Substitutions in a minibinder against a Vibrio HTH cro/C1-type domain-containing protein

The target was an HTH cro/C1-type domain-containing protein from Vibrio.

Target sequence: MITSLELLDMLKAEADLHSDYAVAKFLNVSHQAVSRWRNGKVMSEETATKIARILEIDEDVIILSNIVEKQKNEKAKAALLKLMAS

Starting binder sequence: MEDFVEEVRRLVRELPPEDAEDIFIVAFYIAKRNPEAKKKIIDLIREALERGIISPEGASDRFREILEEQ

This is the structural model for those sequences.
Amino acid sequence: MITSLELLDMLKAEADLHSDYAVAKFLNVSHQAVSRWRNGKVMSEETATKIARILEIDEDVIILSNIVEKQKNEKAKAALLKLMAS
Amino acid sequence: MEDFVEEVRRLVRELPPEDAEDIFIVAFYIAKRNPEAKKKIIDLIREALERGIISPEGASDRFREILEEQ
Repeated sequence: MITSLELLDMLKAEADLHSDYAVAKFLNVSHQAVSRWRNGKVMSEETATKIARILEIDEDVIILSNIVEKQKNEKAKAALLKLMAS
Repeated sequence: MEDFVEEVRRLVRELPPEDAEDIFIVAFYIAKRNPEAKKKIIDLIREALERGIISPEGASDRFREILEEQ
């Protein structure tokens, strides 16, 4: 599973971006959007898959991670994580 | 294989309908490269729809795409 924050940091490393401000410009999104992800908010599926394509990460992995990360029911979240690990 | 499919069946029964949909989506993506597993997951989804455990009217776009491909 890859969280929105992990994906953000992977992008910063791979694209040699040195700030969340640089990420915002790179993705053509607001600085507030990047700040929200830094502070624990979940990326939209559209944004997460866009980054996955840039980084050449398997989009299926990112889609599943995004579903799990958005899950508010902790029992359901644990169940999804267990399925992905099996 | 059957342990995976039975675990999916158990989880769907234990969770609210909106969470069951997410279980099915994840199970499908895990199983889709194995035709036998994929078929069993699709059969579980059809069974759940027939029994009213999940509803197509409230389905997410992702879930609808899975259903339409079958």

All structures and effects on binding were predicted by computation, and none was measured.

1. The first design combined the binder substitutions L15F and R62M. L15, in a loop, lay against target K75 and A76, while R62, in helix 4, formed a salt bridge with target E45 and touched I63. Predicted affinity decreased, so the starting sequence remained the current lead. F15 kept the leucine's partners, but M62 made no stable target contact, suggesting that losing the arginine was the main cost.

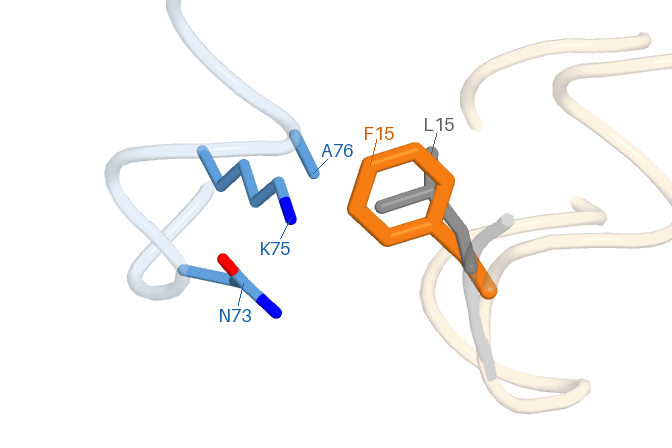
L15F beside target N73, K75 and A76, with the old side chain in gray, the new one in orange and target residues in blue. Each close-up shows one of several predicted models, with close polar atoms joined by dashes; a bond that most other predictions lack is treated as absent in the text.

2. E7Y replaced a helix 1 glutamate that only grazed target K82 and L83. Predicted affinity was essentially unchanged, and the substitution was not kept. Y7 packed against both residues and binder V26 reached target L83, but this extra contact brought no evident benefit.

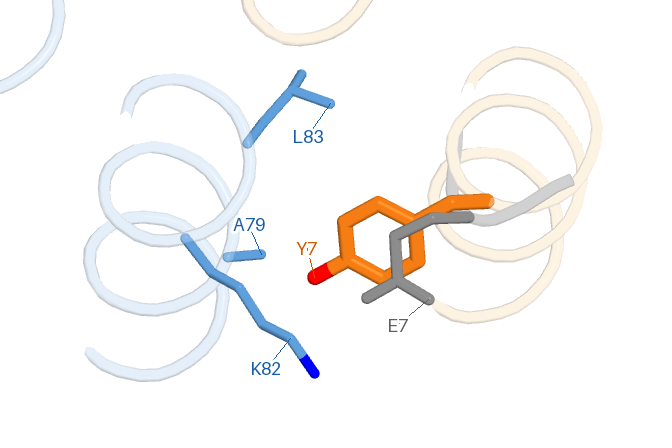
E7Y with target A79, K82 and L83.

3. In helix 2, I30L exchanged an isoleucine resting on target L83 for its isomer. The modelled interface neither improved nor deteriorated, and I30 stayed. L30 touched target L64 and M84 as well as L83, so this hydrophobic patch apparently accommodated either shape.

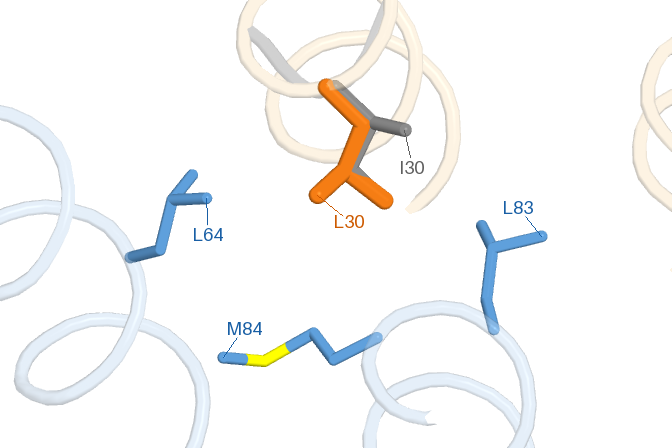
I30L with target L64, L83 and M84.

4. K40Q removed a positive charge from helix 3, at a position without lasting target contact. Predicted affinity stayed about level, and the current lead was retained. Q40 did not engage the target either, and binder I23 lost contact with target L83 at no apparent cost.

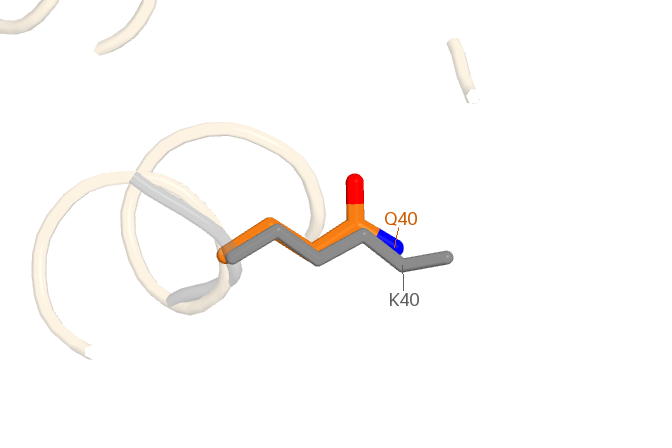
K40Q, with no target residue near enough to show.

5. F4P, L15A, D22N and I30M were made together. Binder F4 and I30 had touched target L83, L15 had rested on target K75 and A76, and D22 had contacted target I67 and hydrogen-bonded to Q71. The modelled interface deteriorated, and the design was dropped. N22 preserved the aspartate's interactions and M30 shifted to target M84, but P4 and A15 disengaged. Binder L11 and I23 also lost target L83, and binder D19 lost its hydrogen bond to target N73. Reduced hydrophobic coverage and a proline in helix 1 were plausible causes.

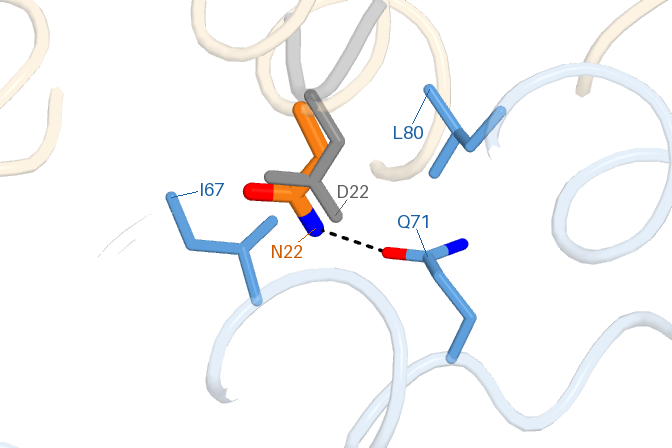
D22N with target I67, Q71 and L80.

6. Y29I replaced a helix 2 tyrosine that lay against target D60 and L64. Predicted affinity increased, and this design became the current lead. I29 kept those contacts and added target I63. The compact, branched side chain probably fitted the aliphatic surface of target I63 and L64 better than the aromatic ring had.

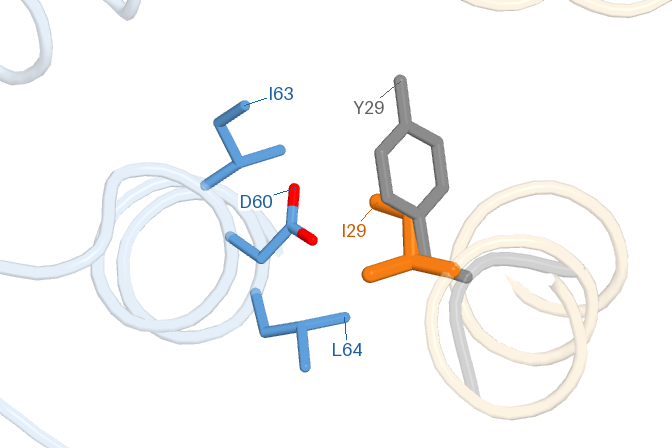
Y29I with target D60, I63 and L64.

7. L15F was next made alone, replacing the loop leucine that touched target K75 and A76. It was predicted to improve binding and was carried forward with Y29I. The larger ring also reached target A79, probably covering more of the shallow surface formed by the target's alanines. This pointed to R62M as the liability in design 1, although the backgrounds differed at position 29.

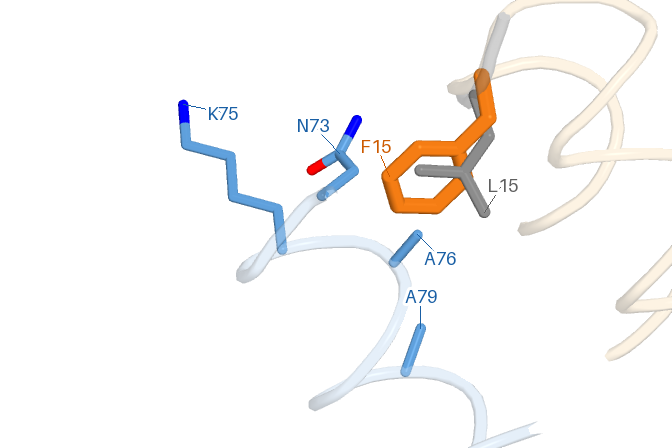
L15F with target N73, K75, A76 and A79.

8. F63L altered a binder residue in helix 4 that had no consistent partner on the target. Predicted affinity was similar to that of the current lead, which stayed in place. The leucine likewise formed no stable contact across the interface.

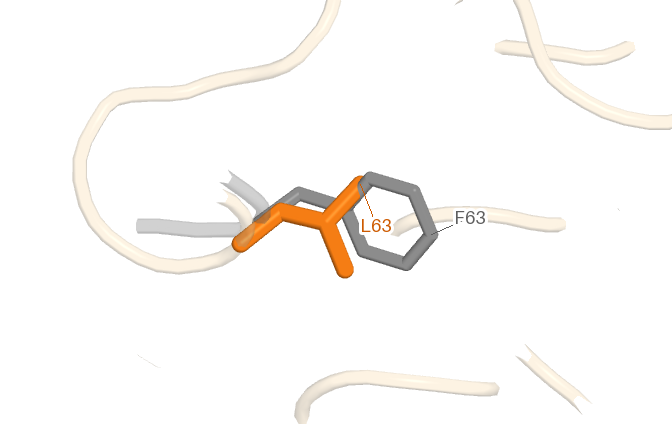
F63L in the binder, with no target residue close enough to draw.

9. This design carried F4R, I23V, A27R and R33K. Binder F4 had contacted target L83 and I23 had contacted target L80, while A27 had no regular partner and R33 only brushed target D60. Predicted affinity was much lower, and the design was discarded. R27 reached target L83, but R4 left it, V23 scarcely met target L80 and L83, and K33 remained marginal. Binder V8 and L11 also lost target L83 and A79, respectively. Placing charges around a hydrophobic patch while thinning its packing probably accounted for the decline.

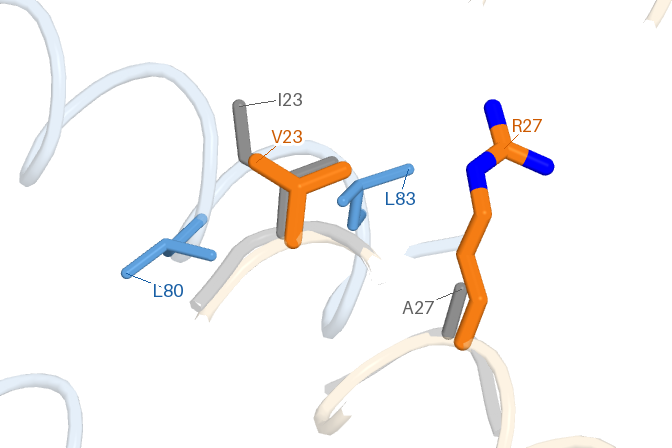
I23V and A27R with target L80 and L83.

10. L11V, I23P, V26E and R62E were combined. On the target, A79 and L83 had met binder L11, L80 had met binder I23, and L64, I67 and L80 had met binder V26. Binder R62 had paired with target E45. The modelled interface deteriorated severely, and the design was rejected. No reliable binding arrangement emerged, so new contacts could not be assigned. A proline within helix 2, a charge among hydrophobic residues and a glutamate facing target E45 could each have contributed.

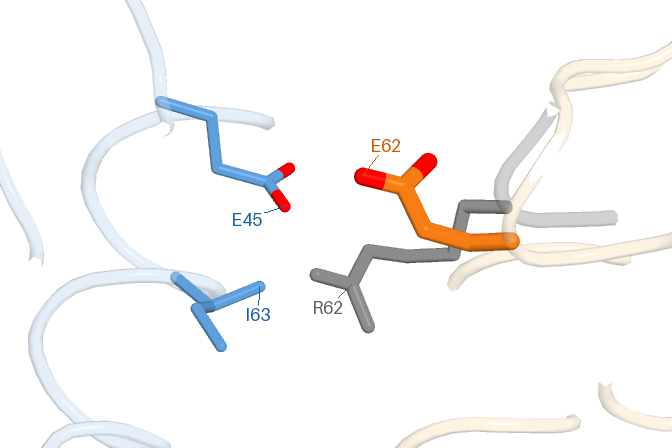
R62E with target E45 and I63, shown with the variant superimposed on the earlier design's pose.

11. D19A was paired with Q70N. Binder D19, in helix 2, had hydrogen-bonded to target Q71 and N73 and touched A76, whereas the terminal Q70 had no stable contact. Predicted affinity was higher, and both substitutions entered the current lead. A19 only skimmed target Q71 and A76, and N70 remained unengaged, but binder F15 gained contact with target N73. Alanine may have favored the helix or avoided the cost of partly burying a charge, although neither substitution was tested alone.

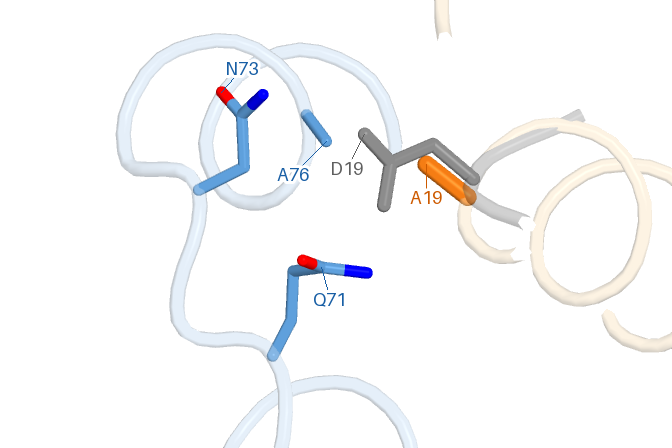
D19A with target Q71, N73 and A76.

12. The next design contained F15I, V26I, I30V and R33G. Binder F15 had covered target N73, K75, A76 and A79, and V26 had touched target L64, I67 and L80. Binder I30 had met target L83 and M84, and R33 had formed a salt bridge with target D58. Predicted affinity decreased sharply, and none was kept. I15 retained only target A76, V30 made glancing contacts, the salt bridge disappeared, and binder D22 lost its hydrogen bond to target Q71. These losses apparently outweighed gains such as that of I26 on target L83.

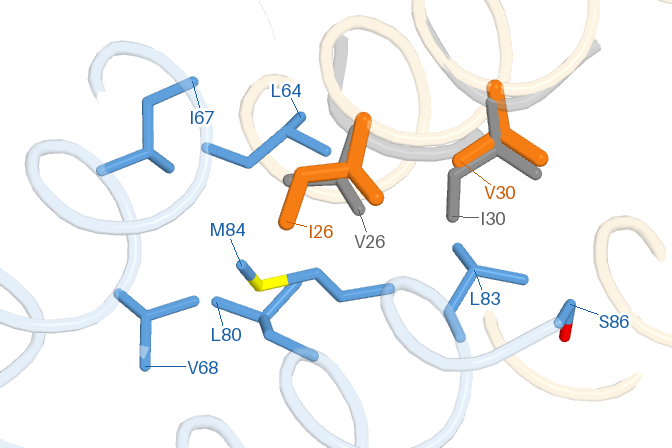
V26I and I30V with target L64, I67, L80, L83 and M84 among the surrounding residues.

13. E7D, I23L, I29L and R62S were introduced together. Binder E7 had grazed target L83, I23 had rested on target L80, I29 had spanned target D60, I63 and L64, and R62 had engaged target E45 and I63. The set was predicted to impair binding greatly and was not adopted. D7 and L29 kept their predecessors' partners, but L23 hardly reached target L80, and S62 offered E45 only a hydrogen bond. Binder F15 also lost target N73 and K75. Looser packing and the missing salt bridge were likely contributors.

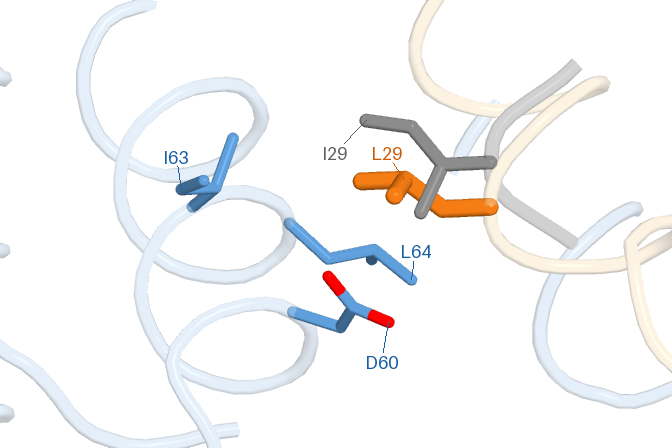
I29L with target D60, I63 and L64.

14. L44A and R51K changed helix 3 residues that made no sustained contact with the target. The modelled interface was comparable, and the current lead stood. Neither new side chain engaged the target, consistent with this helix lying outside the binding surface.

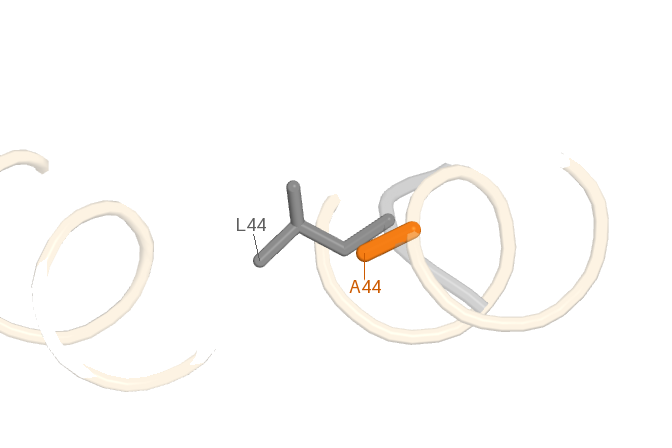
L44A, with no target residue within drawing range.

15. F15Y and K32S altered the ring lying across target N73, K75, A76 and A79 and the helix 2 lysine paired with target D60. Predicted affinity was far lower, and the design was set aside. Y15 hydrogen-bonded to the backbone of target K75 and still touched K75 and A76, but no longer N73 or A79. S32 had no lasting contact. The lost salt bridge, the reduced ring packing or both could have been responsible.

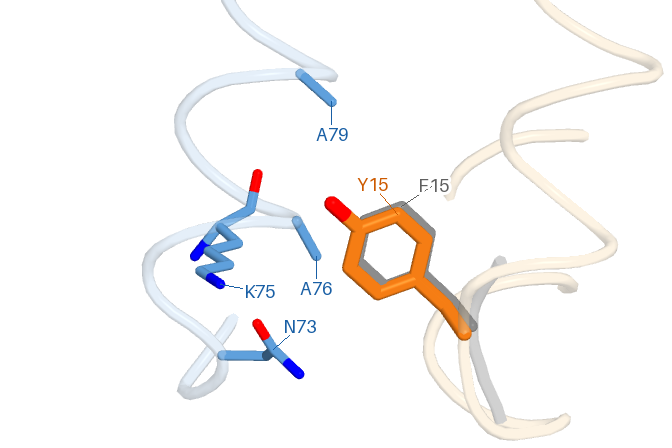
F15Y with target N73, K75, A76 and A79.

16. E7L, I29M, I30A and R62N followed. Binder E7 had brushed target L83, I29 had contacted target D60, I63 and L64, I30 had covered target L83 and M84, and R62 had bridged to target E45. The modelled interface deteriorated markedly, leaving the current lead in place. The binder could not be placed on the target with confidence, so any explanation was tentative, but alanine offered less hydrophobic surface and asparagine could not form a salt bridge.

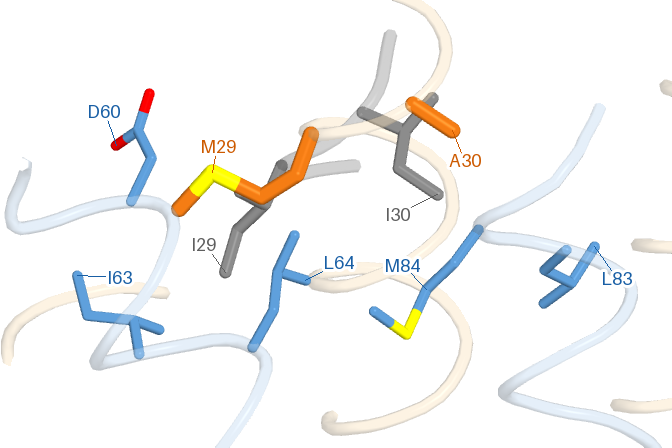
I29M and I30A with target D60, I63, L64, L83 and M84.

17. R33Y and R62Q replaced arginines that formed salt bridges with target D58 and E45, respectively. The pair was predicted to impair binding and was not retained. Y33 only grazed target D60, and Q62 lightly touched target E45, I63 and I67. Neutral side chains presumably complemented these acidic sites less well.

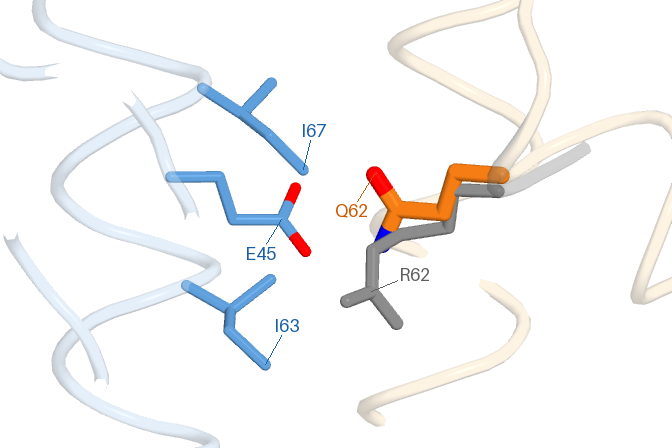
R62Q with target E45, I63 and I67.

18. I53K placed a charge at a binder loop position with no persistent target contact. Predicted affinity hardly changed, and I53 was kept. K53 found no partner on the target. The salt bridge between binder R33 and target D58 was lost, suggesting that it contributed little.

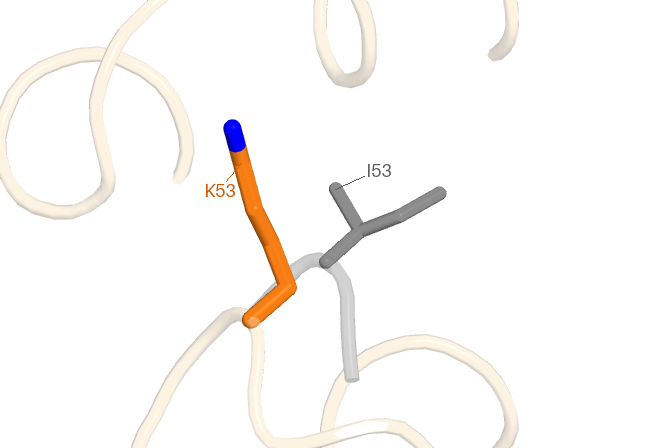
I53K, with no target residue close enough to appear.

19. E2S in helix 1, F28Y and A31V in helix 2, and E69A in helix 4 all replaced residues lacking stable target contacts. The modelled interface improved, and the design became the current lead. None of the new residues engaged the target, and binder R33 again lost its salt bridge to target D58. The contacts did not explain the gain, and no single substitution could be credited.

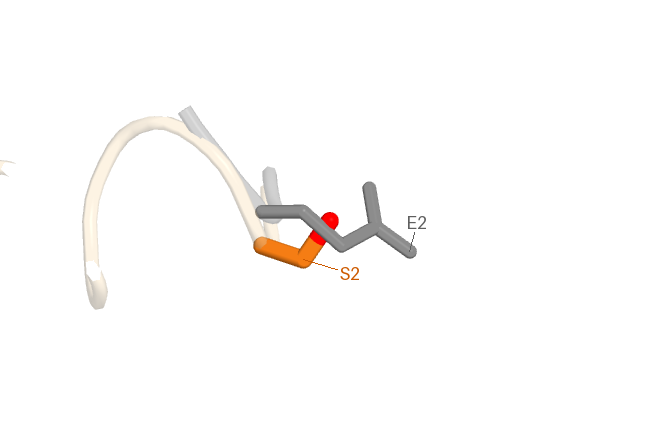
E2S, with no target residue near enough to include.

Design 19 was the best overall, with a confidently modelled interface and much higher predicted affinity than the starting binder. It carried E2S, L15F, D19A, F28Y, Y29I, A31V, E69A and Q70N.

Final binder sequence: MSDFVEEVRRLVREFPPEAAEDIFIVAYIIVKRNPEAKKKIIDLIREALERGIISPEGASDRFREILEAN

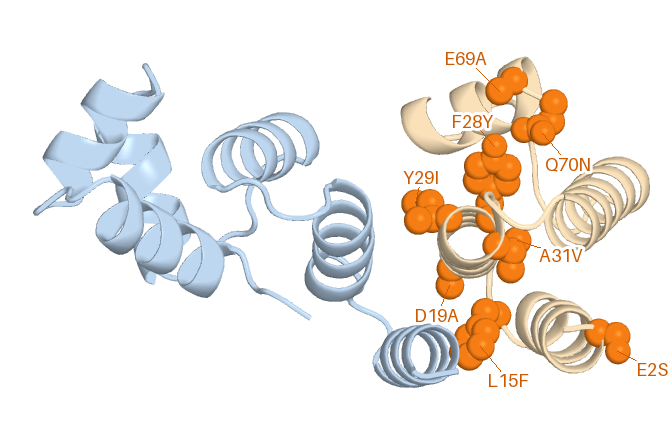
The final complex, with the target in pale blue, the binder in pale orange and side chains that differ from the start as orange spheres.

Overall, the predictions favored hydrophobic coverage of the target's helices, supported by charge pairing. Binder F4, V8 and L11 gathered around target L83, while I23, I25, V26, I29 and I30 covered target I63, L64, I67, L80, L83 and M84. The clearest preferences were isoleucine over tyrosine at binder position 29 and phenylalanine over leucine at position 15, facing target K75, A76 and A79. Position 30 accepted isoleucine or leucine, and position 19 did not need its hydrogen bonds.

The favored designs also kept binder D22 hydrogen-bonded to target Q71, K32 paired with target D60, and R62 paired with target E45. Every design that replaced R62 had lower predicted affinity, although each carried other substitutions. With the same caveat, the predictions argued against shrinking the hydrophobic contact residues, placing charges among them, introducing prolines into the binding helices or removing the positive charge at binder position 32.